Replacements in a minibinder against Enterococcus 2-C-methyl-D-erythritol 2,4-cyclodiphosphate synthase

The target is 2-C-methyl-D-erythritol 2,4-cyclodiphosphate synthase from Enterococcus.

Target sequence: MLRIGQGYDLHPLVLHRPLILGGVTLSHPKKLGLAGVTDGDCLTHAIIDAILGAAGLGDIGQMFPATDETVQNANSTHLLATVLQKAWSLGFTIHNIDCTILAEQPKLADSIPKMRQVLCEICQLEENLLSIKATTMEHLGPVGRNEAIAALAVTLLENNSKEAIR

Starting binder sequence: NREEEIREILEEMKEVIEKIKIAAEAYEKASKGDDEESYELAQELEFKMLLLELKLAYLQMKLKKVLNQ

In silico complex, binder last:
Amino acid sequence: MLRIGQGYDLHPLVLHRPLILGGVTLSHPKKLGLAGVTDGDCLTHAIIDAILGAAGLGDIGQMFPATDETVQNANSTHLLATVLQKAWSLGFTIHNIDCTILAEQPKLADSIPKMRQVLCEICQLEENLLSIKATTMEHLGPVGRNEAIAALAVTLLENNSKEAIR
Amino acid sequence: NREEEIREILEEMKEVIEKIKIAAEAYEKASKGDDEESYELAQELEFKMLLLELKLAYLQMKLKKVLNQ
Repeated sequence: MLRIGQGYDLHPLVLHRPLILGGVTLSHPKKLGLAGVTDGDCLTHAIIDAILGAAGLGDIGQMFPATDETVQNANSTHLLATVLQKAWSLGFTIHNIDCTILAEQPKLADSIPKMRQVLCEICQLEENLLSIKATTMEHLGPVGRNEAIAALAVTLLENNSKEAIR
Repeated sequence: NREEEIREILEEMKEVIEKIKIAAEAYEKASKGDDEESYELAQELEFKMLLLELKLAYLQMKLKKVLNQ
């Protein structure tokens, strides 16, 4: 049984925060980072929501409520790890993940290979099964004005367990 | 063949478990330090242990699927 999931997440850019995307710390030319209850890693959050959606497990906010002490300042790759362990325990495997980062700055081309490597290690995927693309917003809207970064993710899961066949 | 696949998974699990033990011992030593280098090493070891635990969970899932064929 094949299942599709998608995720979308957006976090504001602010001073005095590290910029973390796909588990990688980056430099912003205006020294901005992503705000959030966690580390603000919107790419990893979008991937989490895609996996949860495909598995029928709700969304990141339901699994990791902002009121939970362990979520405060959490490393988003640890949240992804929890989601993966749950999905694997239910018999899901990941076929592929396709991602887009919406950001005016920084330029992401040189950082994408490392993000892909980190995320593939976590997800237990060969690198050709996780794609990360970046685009600007042509200076339009909050992303185009360097006020936020957004990310989208889509994933295809499969579950061939006997419990999932109905 | 299926029997060879099971043996390969089990051997890989044994290697991962040994790496977790080594990393946990190193983490315990680093966590007793109170300087910046000890703190940074402990954080790196925590993440390494996370990746190893994920690998083990993944191998357990693969083993369960092979055994149920």

All structures and binding effects described here, however plausible, are computed rather than measured.

The first design makes the replacements K55R+M61H in the binder's second helix. K55 only grazes target Q124, while M61 rests on target W88 and T93. Introducing the pair greatly raises predicted affinity, and this design becomes the template, the sequence on which further replacements are made. R55 packs against Q124 and hydrogen-bonds to it. H61 lies on W88 and G91, with hydrogen bonds to T93 and the W88 backbone. Both side chains appear to supply polar partners that the target can use, though their shares of the gain are unresolved.

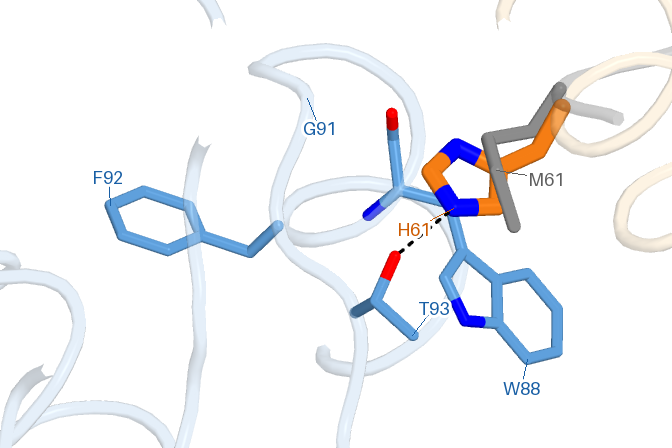
M61H beside target W88, G91, F92 and T93, with the old side chain gray, the new one orange and target residues blue. Dashes in these pictures mark polar contacts in a single prediction; a bond that most other predictions lack is treated as absent in the text.

In E46F+L51Y+Y58M, the original E46 brushes target H78, L51 packs against target E121 and I122, and Y58 contacts target W88 and Q124. This variant is predicted to bind far worse, and the template stays. No reliable bound structure emerges, so crowding at position 51 and loss of the ring at 58 are only possible explanations.

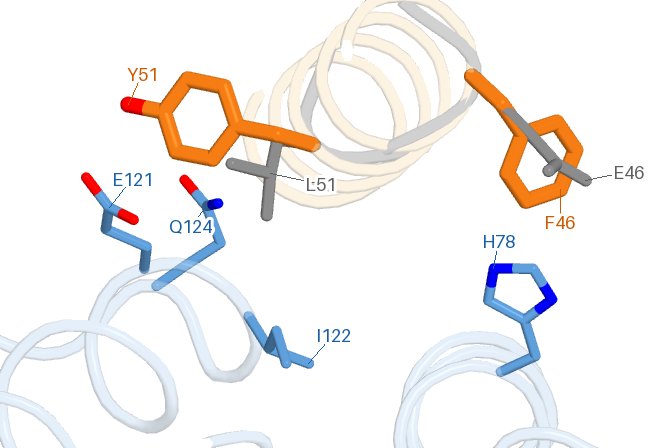
E46F and L51Y overlaid on the template's pose, near target H78, E121, I122 and Q124.

L50F+Y58G alters a leucine lying on target H78 and A81 and the tyrosine spanning W88 and Q124. Set against the template, the variant is a much weaker predicted binder and is dropped. F50 keeps the leucine's partners, but G58 hardly reaches its own. Although the binder's L54 backbone gains a hydrogen bond to Q124, L51 loses contact with E121 and I122. Removing the large side chain at 58 probably leaves the interface poorly filled.

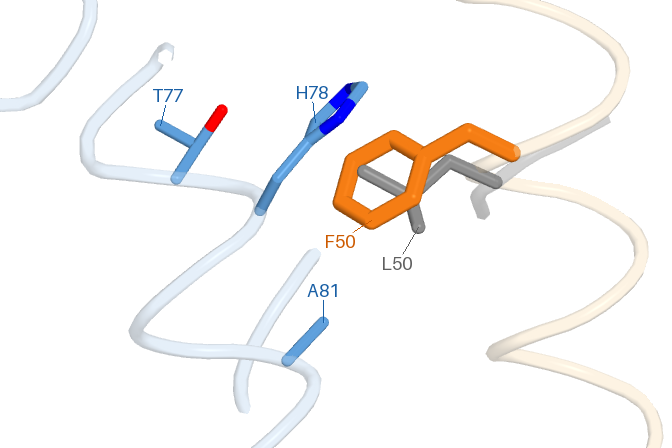
L50F with target T77, H78 and A81.

A57W+H61V changes an alanine sitting against target W88 and the histidine bonded to T93 and the target backbone. The predicted consequence is greatly weakened binding, so neither replacement is kept. The complex cannot be modelled with confidence. Tryptophan may be too bulky for the alanine's place, and valine cannot form the histidine's side-chain hydrogen bonds.

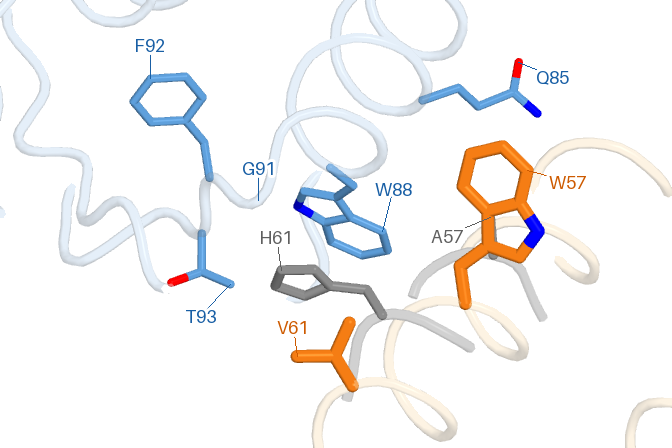
A57W and H61V with target Q85, W88, G91, F92 and T93.

L54G+R55L+Y58L affects the middle of the interface, where L54 contacts target A81, Q85, W88 and I122, R55 bonds to Q124, and Y58 lies on W88 and Q124. Introducing these replacements sharply lowers predicted affinity, and the template is unchanged. No dependable pose is found. Several contacts are plausibly lost together, and glycine may also destabilize the helix.

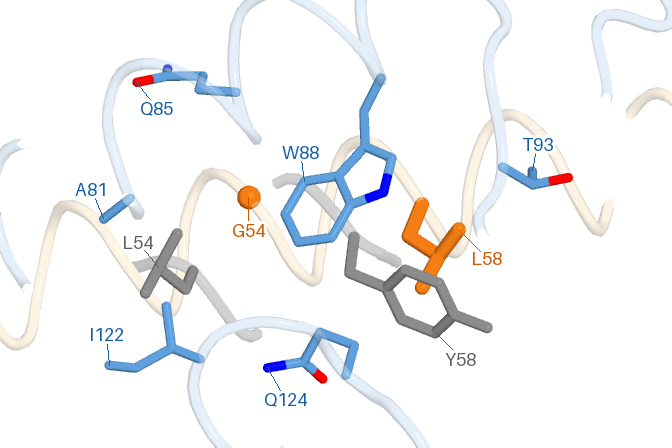
L54G and Y58L with target A81, Q85, W88, T93, I122 and Q124.

E46L+L54Y+Y58D changes the glutamate skimming target H78 and the same leucine and tyrosine beside target W88. This variant is expected to bind much worse and is discarded. Its placement on the target is uncertain. Tyrosine could overfill position 54, while a short, charged aspartate seems a poor substitute for a ring against W88.

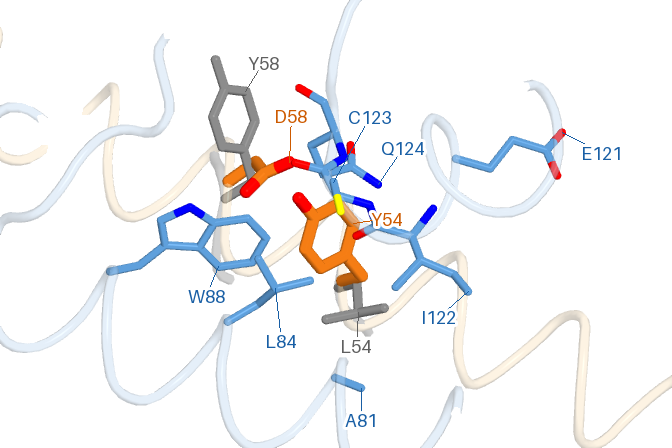
L54Y and Y58D overlaid on the template's pose, near target A81, W88, I122 and Q124.

F47Y+L50M+L54T replaces three hydrophobic residues: F47 on target I122, L50 on H78 and A81, and L54 on A81, Q85, W88 and I122. Compared with the template, the variant is a stronger predicted binder and takes its place. Y47 contacts H78 instead, and M50 extends the leucine's coverage to T77. T54 stays against W88 and hydrogen-bonds to Q85, which binder A57 now also touches. A flexible methionine and a small hydroxyl-bearing residue may suit this partly polar target helix, but no replacement is tested alone.

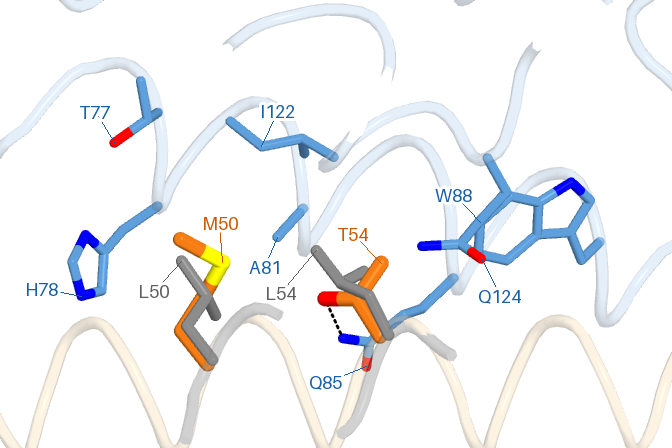
L50M and L54T with target T77, H78, A81, Q85, W88 and I122.

A24Q+E25P+K64R involves two positions in the binder's first helix and one in its second, none in steady contact with the target. The computed result is preserved binding, and the template stands. Q24 and P25 remain outside the interface. R64 adds a hydrogen bond to the backbone of target W88, so an extra bond need not bring a net benefit.

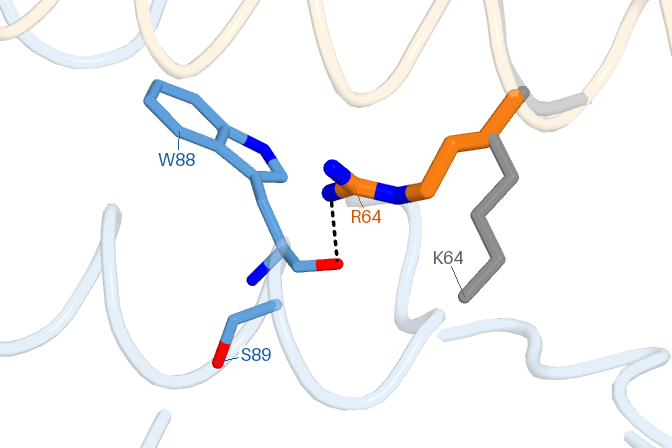
K64R with target W88 and S89.

Y47A+E53V removes the tyrosine on target H78 and a glutamate that lightly touches Q85. Introducing the pair lowers predicted affinity considerably, and it is not retained. No trustworthy pose is available to show why. Alanine may leave H78 less covered, although valine's poor fit to helices could also contribute.

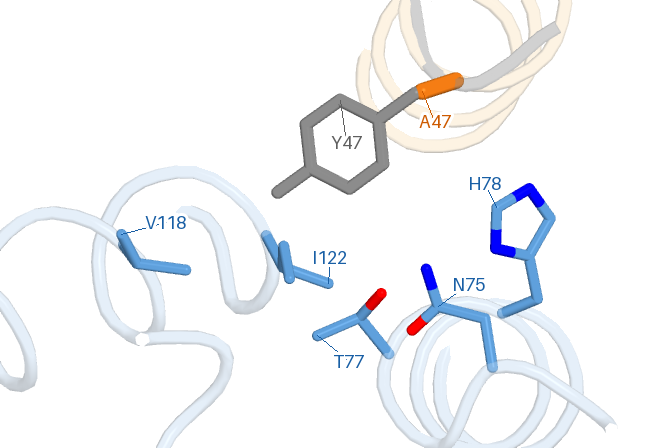
Y47A overlaid on the template's pose, near target N75, T77, H78, V118 and I122.

In Y58H+H61M+K65R, the outgoing Y58 contacts target W88 and Q124, and K65 grazes T93. H61 at this stage packs on W88 and G91 and bonds to T93 and the backbones of W88 and F92. The variant is predicted to bind worse and is set aside. H58 keeps the tyrosine's partners, and R65 packs on T93. M61 touches W88 and T93 without hydrogen-bonding, which supports a role for the histidine's polar ring, though the smaller ring at 58 may also matter.

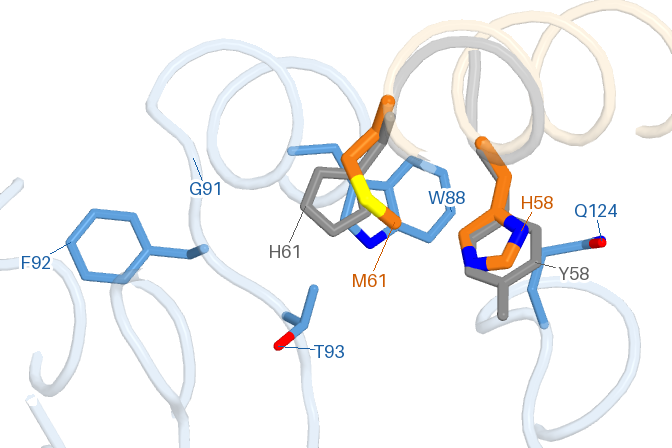
Y58H and H61M with target W88, G91, F92, T93 and Q124.

K29E+T54L+Y58K changes a noncontacting lysine in the first helix, the threonine bonded to target Q85, and the tyrosine on W88 and Q124. Relative to the template, this is a far weaker predicted binder, and it is not adopted. E29 stays clear of the target, and K58 reaches the tyrosine's partners. L54 regains its earlier packing and forms a backbone hydrogen bond to Q124, but the bond to Q85 disappears, as do binder M50's contact with T77 and A57's with Q85. Since leucine is tolerated in earlier templates, losing the aromatic face at 58 may explain much of the drop.

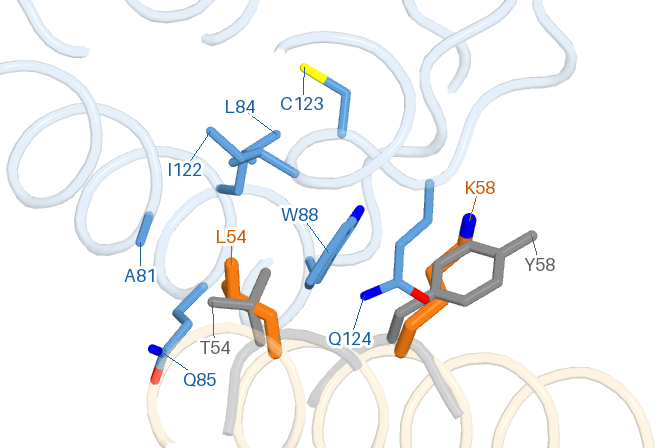
T54L and Y58K with target A81, Q85, W88, I122 and Q124.

Y47Q+M50Q replaces the tyrosine on target H78 and the methionine across T77, H78 and A81. The expected effect is severely weakened binding, leaving the template in place. The model settles on no convincing complex. Glutamine is about as long as methionine but much more polar, suggesting that this patch needs nonpolar surface as well as reach.

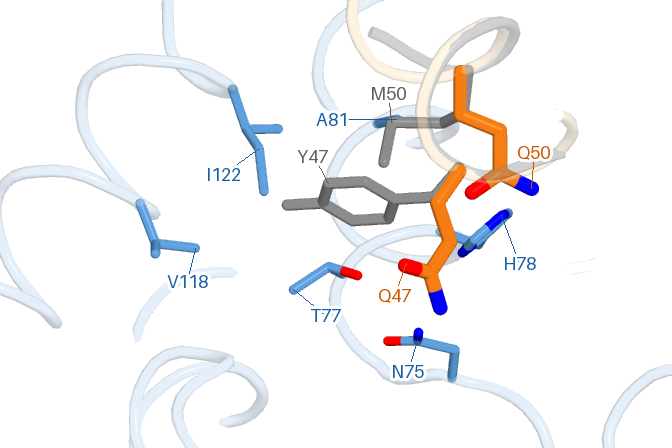
Y47Q and M50Q overlaid on the template's pose, near target T77, H78, A81 and I122.

A57G+K65L+N68A alters the alanine against target Q85 and W88, the lysine skimming T93, and an asparagine without a steady partner. Introducing all three leaves predicted affinity about the same, and the template is kept. L65 packs on target N160, and the A68 backbone bonds to target K162. However, G57 scarcely meets Q85 and W88, and binder T54 loses its bond to Q85. Gains at the edge may offset losses at the center.

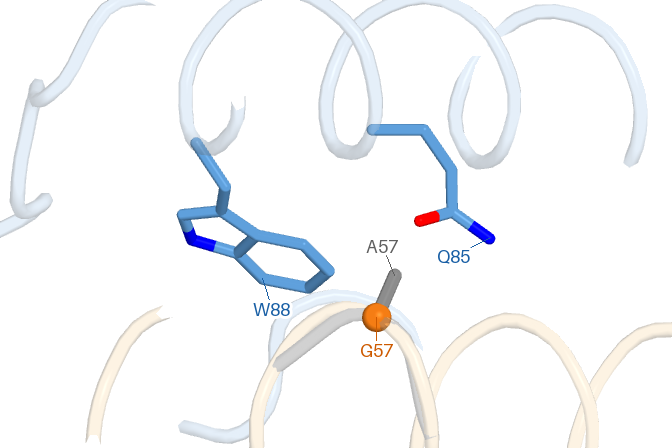
A57G with target Q85 and W88.

L56Y+N68A changes two residues that make no lasting contact with the target. The variant is modelled to bind about as well as the template, which remains. Neither new residue engages the target, and the A68 bond to K162 does not recur, consistent with these positions contributing little.

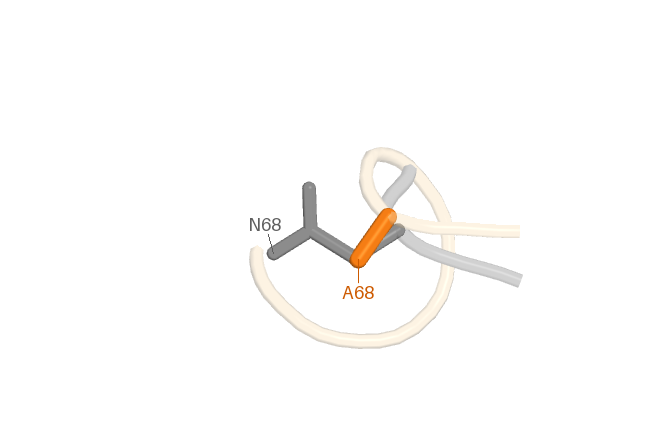
N68A, with no target residue close enough to be drawn.

K65L+L67K replaces the lysine grazing target T93 and a leucine outside the interface. Set against the template, the variant is a stronger predicted binder and succeeds it. L65 again packs on target N160, this time with A57 intact, while K67 has no steady partner. The added packing may help, as may a charge at a presumably exposed position, and the two effects are not separated.

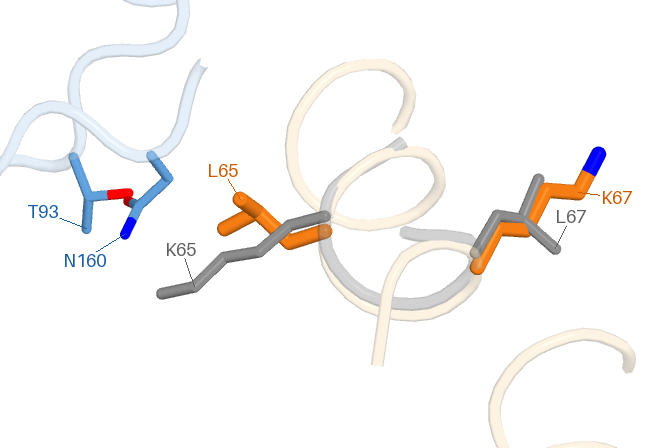
K65L and L67K with target T93 and N160.

L51F+Y58W enlarges the leucine on target E121 and I122 and the tyrosine on W88 and Q124. The predicted consequence is weakened binding, so the template is retained. W58 keeps the same partners, and binder T54 gains contact with target A81, but F51 holds only E121. Losing I122 suggests that the extra bulk fits less well, though either replacement could be responsible.

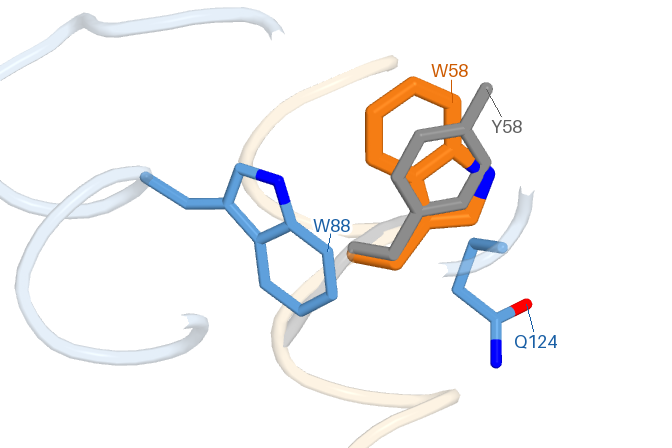
Y58W with target W88 and Q124.

The best design overall carries F47Y+L50M+L54T+K55R+M61H+K65L+L67K. It has a confidently modelled interface and is predicted to bind far better than the starting binder.

Final binder sequence: NREEEIREILEEMKEVIEKIKIAAEAYEKASKGDDEESYELAQELEYKMMLLETRLAYLQHKLKLVKNQ

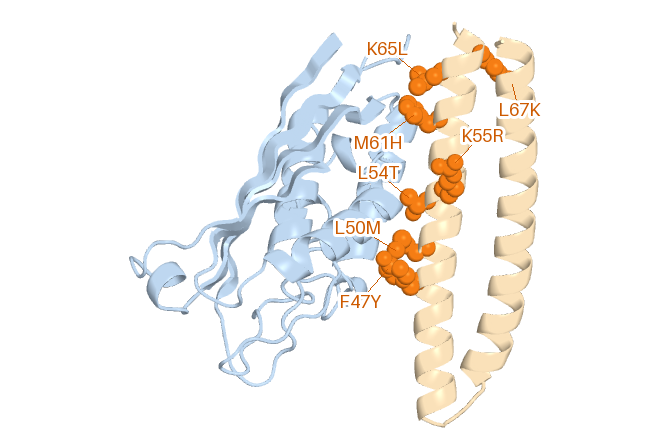
The final complex, with the target pale blue, the binder pale orange and side chains that differ from the start as orange spheres.

The predictions favor a single binder helix that surrounds target W88 with close packing and nearby hydrogen bonds. In the binder, they favor a small hydroxyl-bearing T54 for target Q85, a compact A57 and an aromatic Y58 against W88, R55 for Q124, and H61 for T93 and the neighboring backbone. On either side, they favor largely nonpolar side chains: Y47 and M50 around target H78, L51 on E121 and I122, and L65 on N160.

The predictions disfavor added bulk at binder positions 51, 54 and 57, truncation at 47, glutamines at 47 and 50, and nonpolar residues at 61. Every design that replaces Y58 has lower predicted affinity, making it the clearest residue to preserve. Because the replacements all come in combination, each of these preferences remains an inference.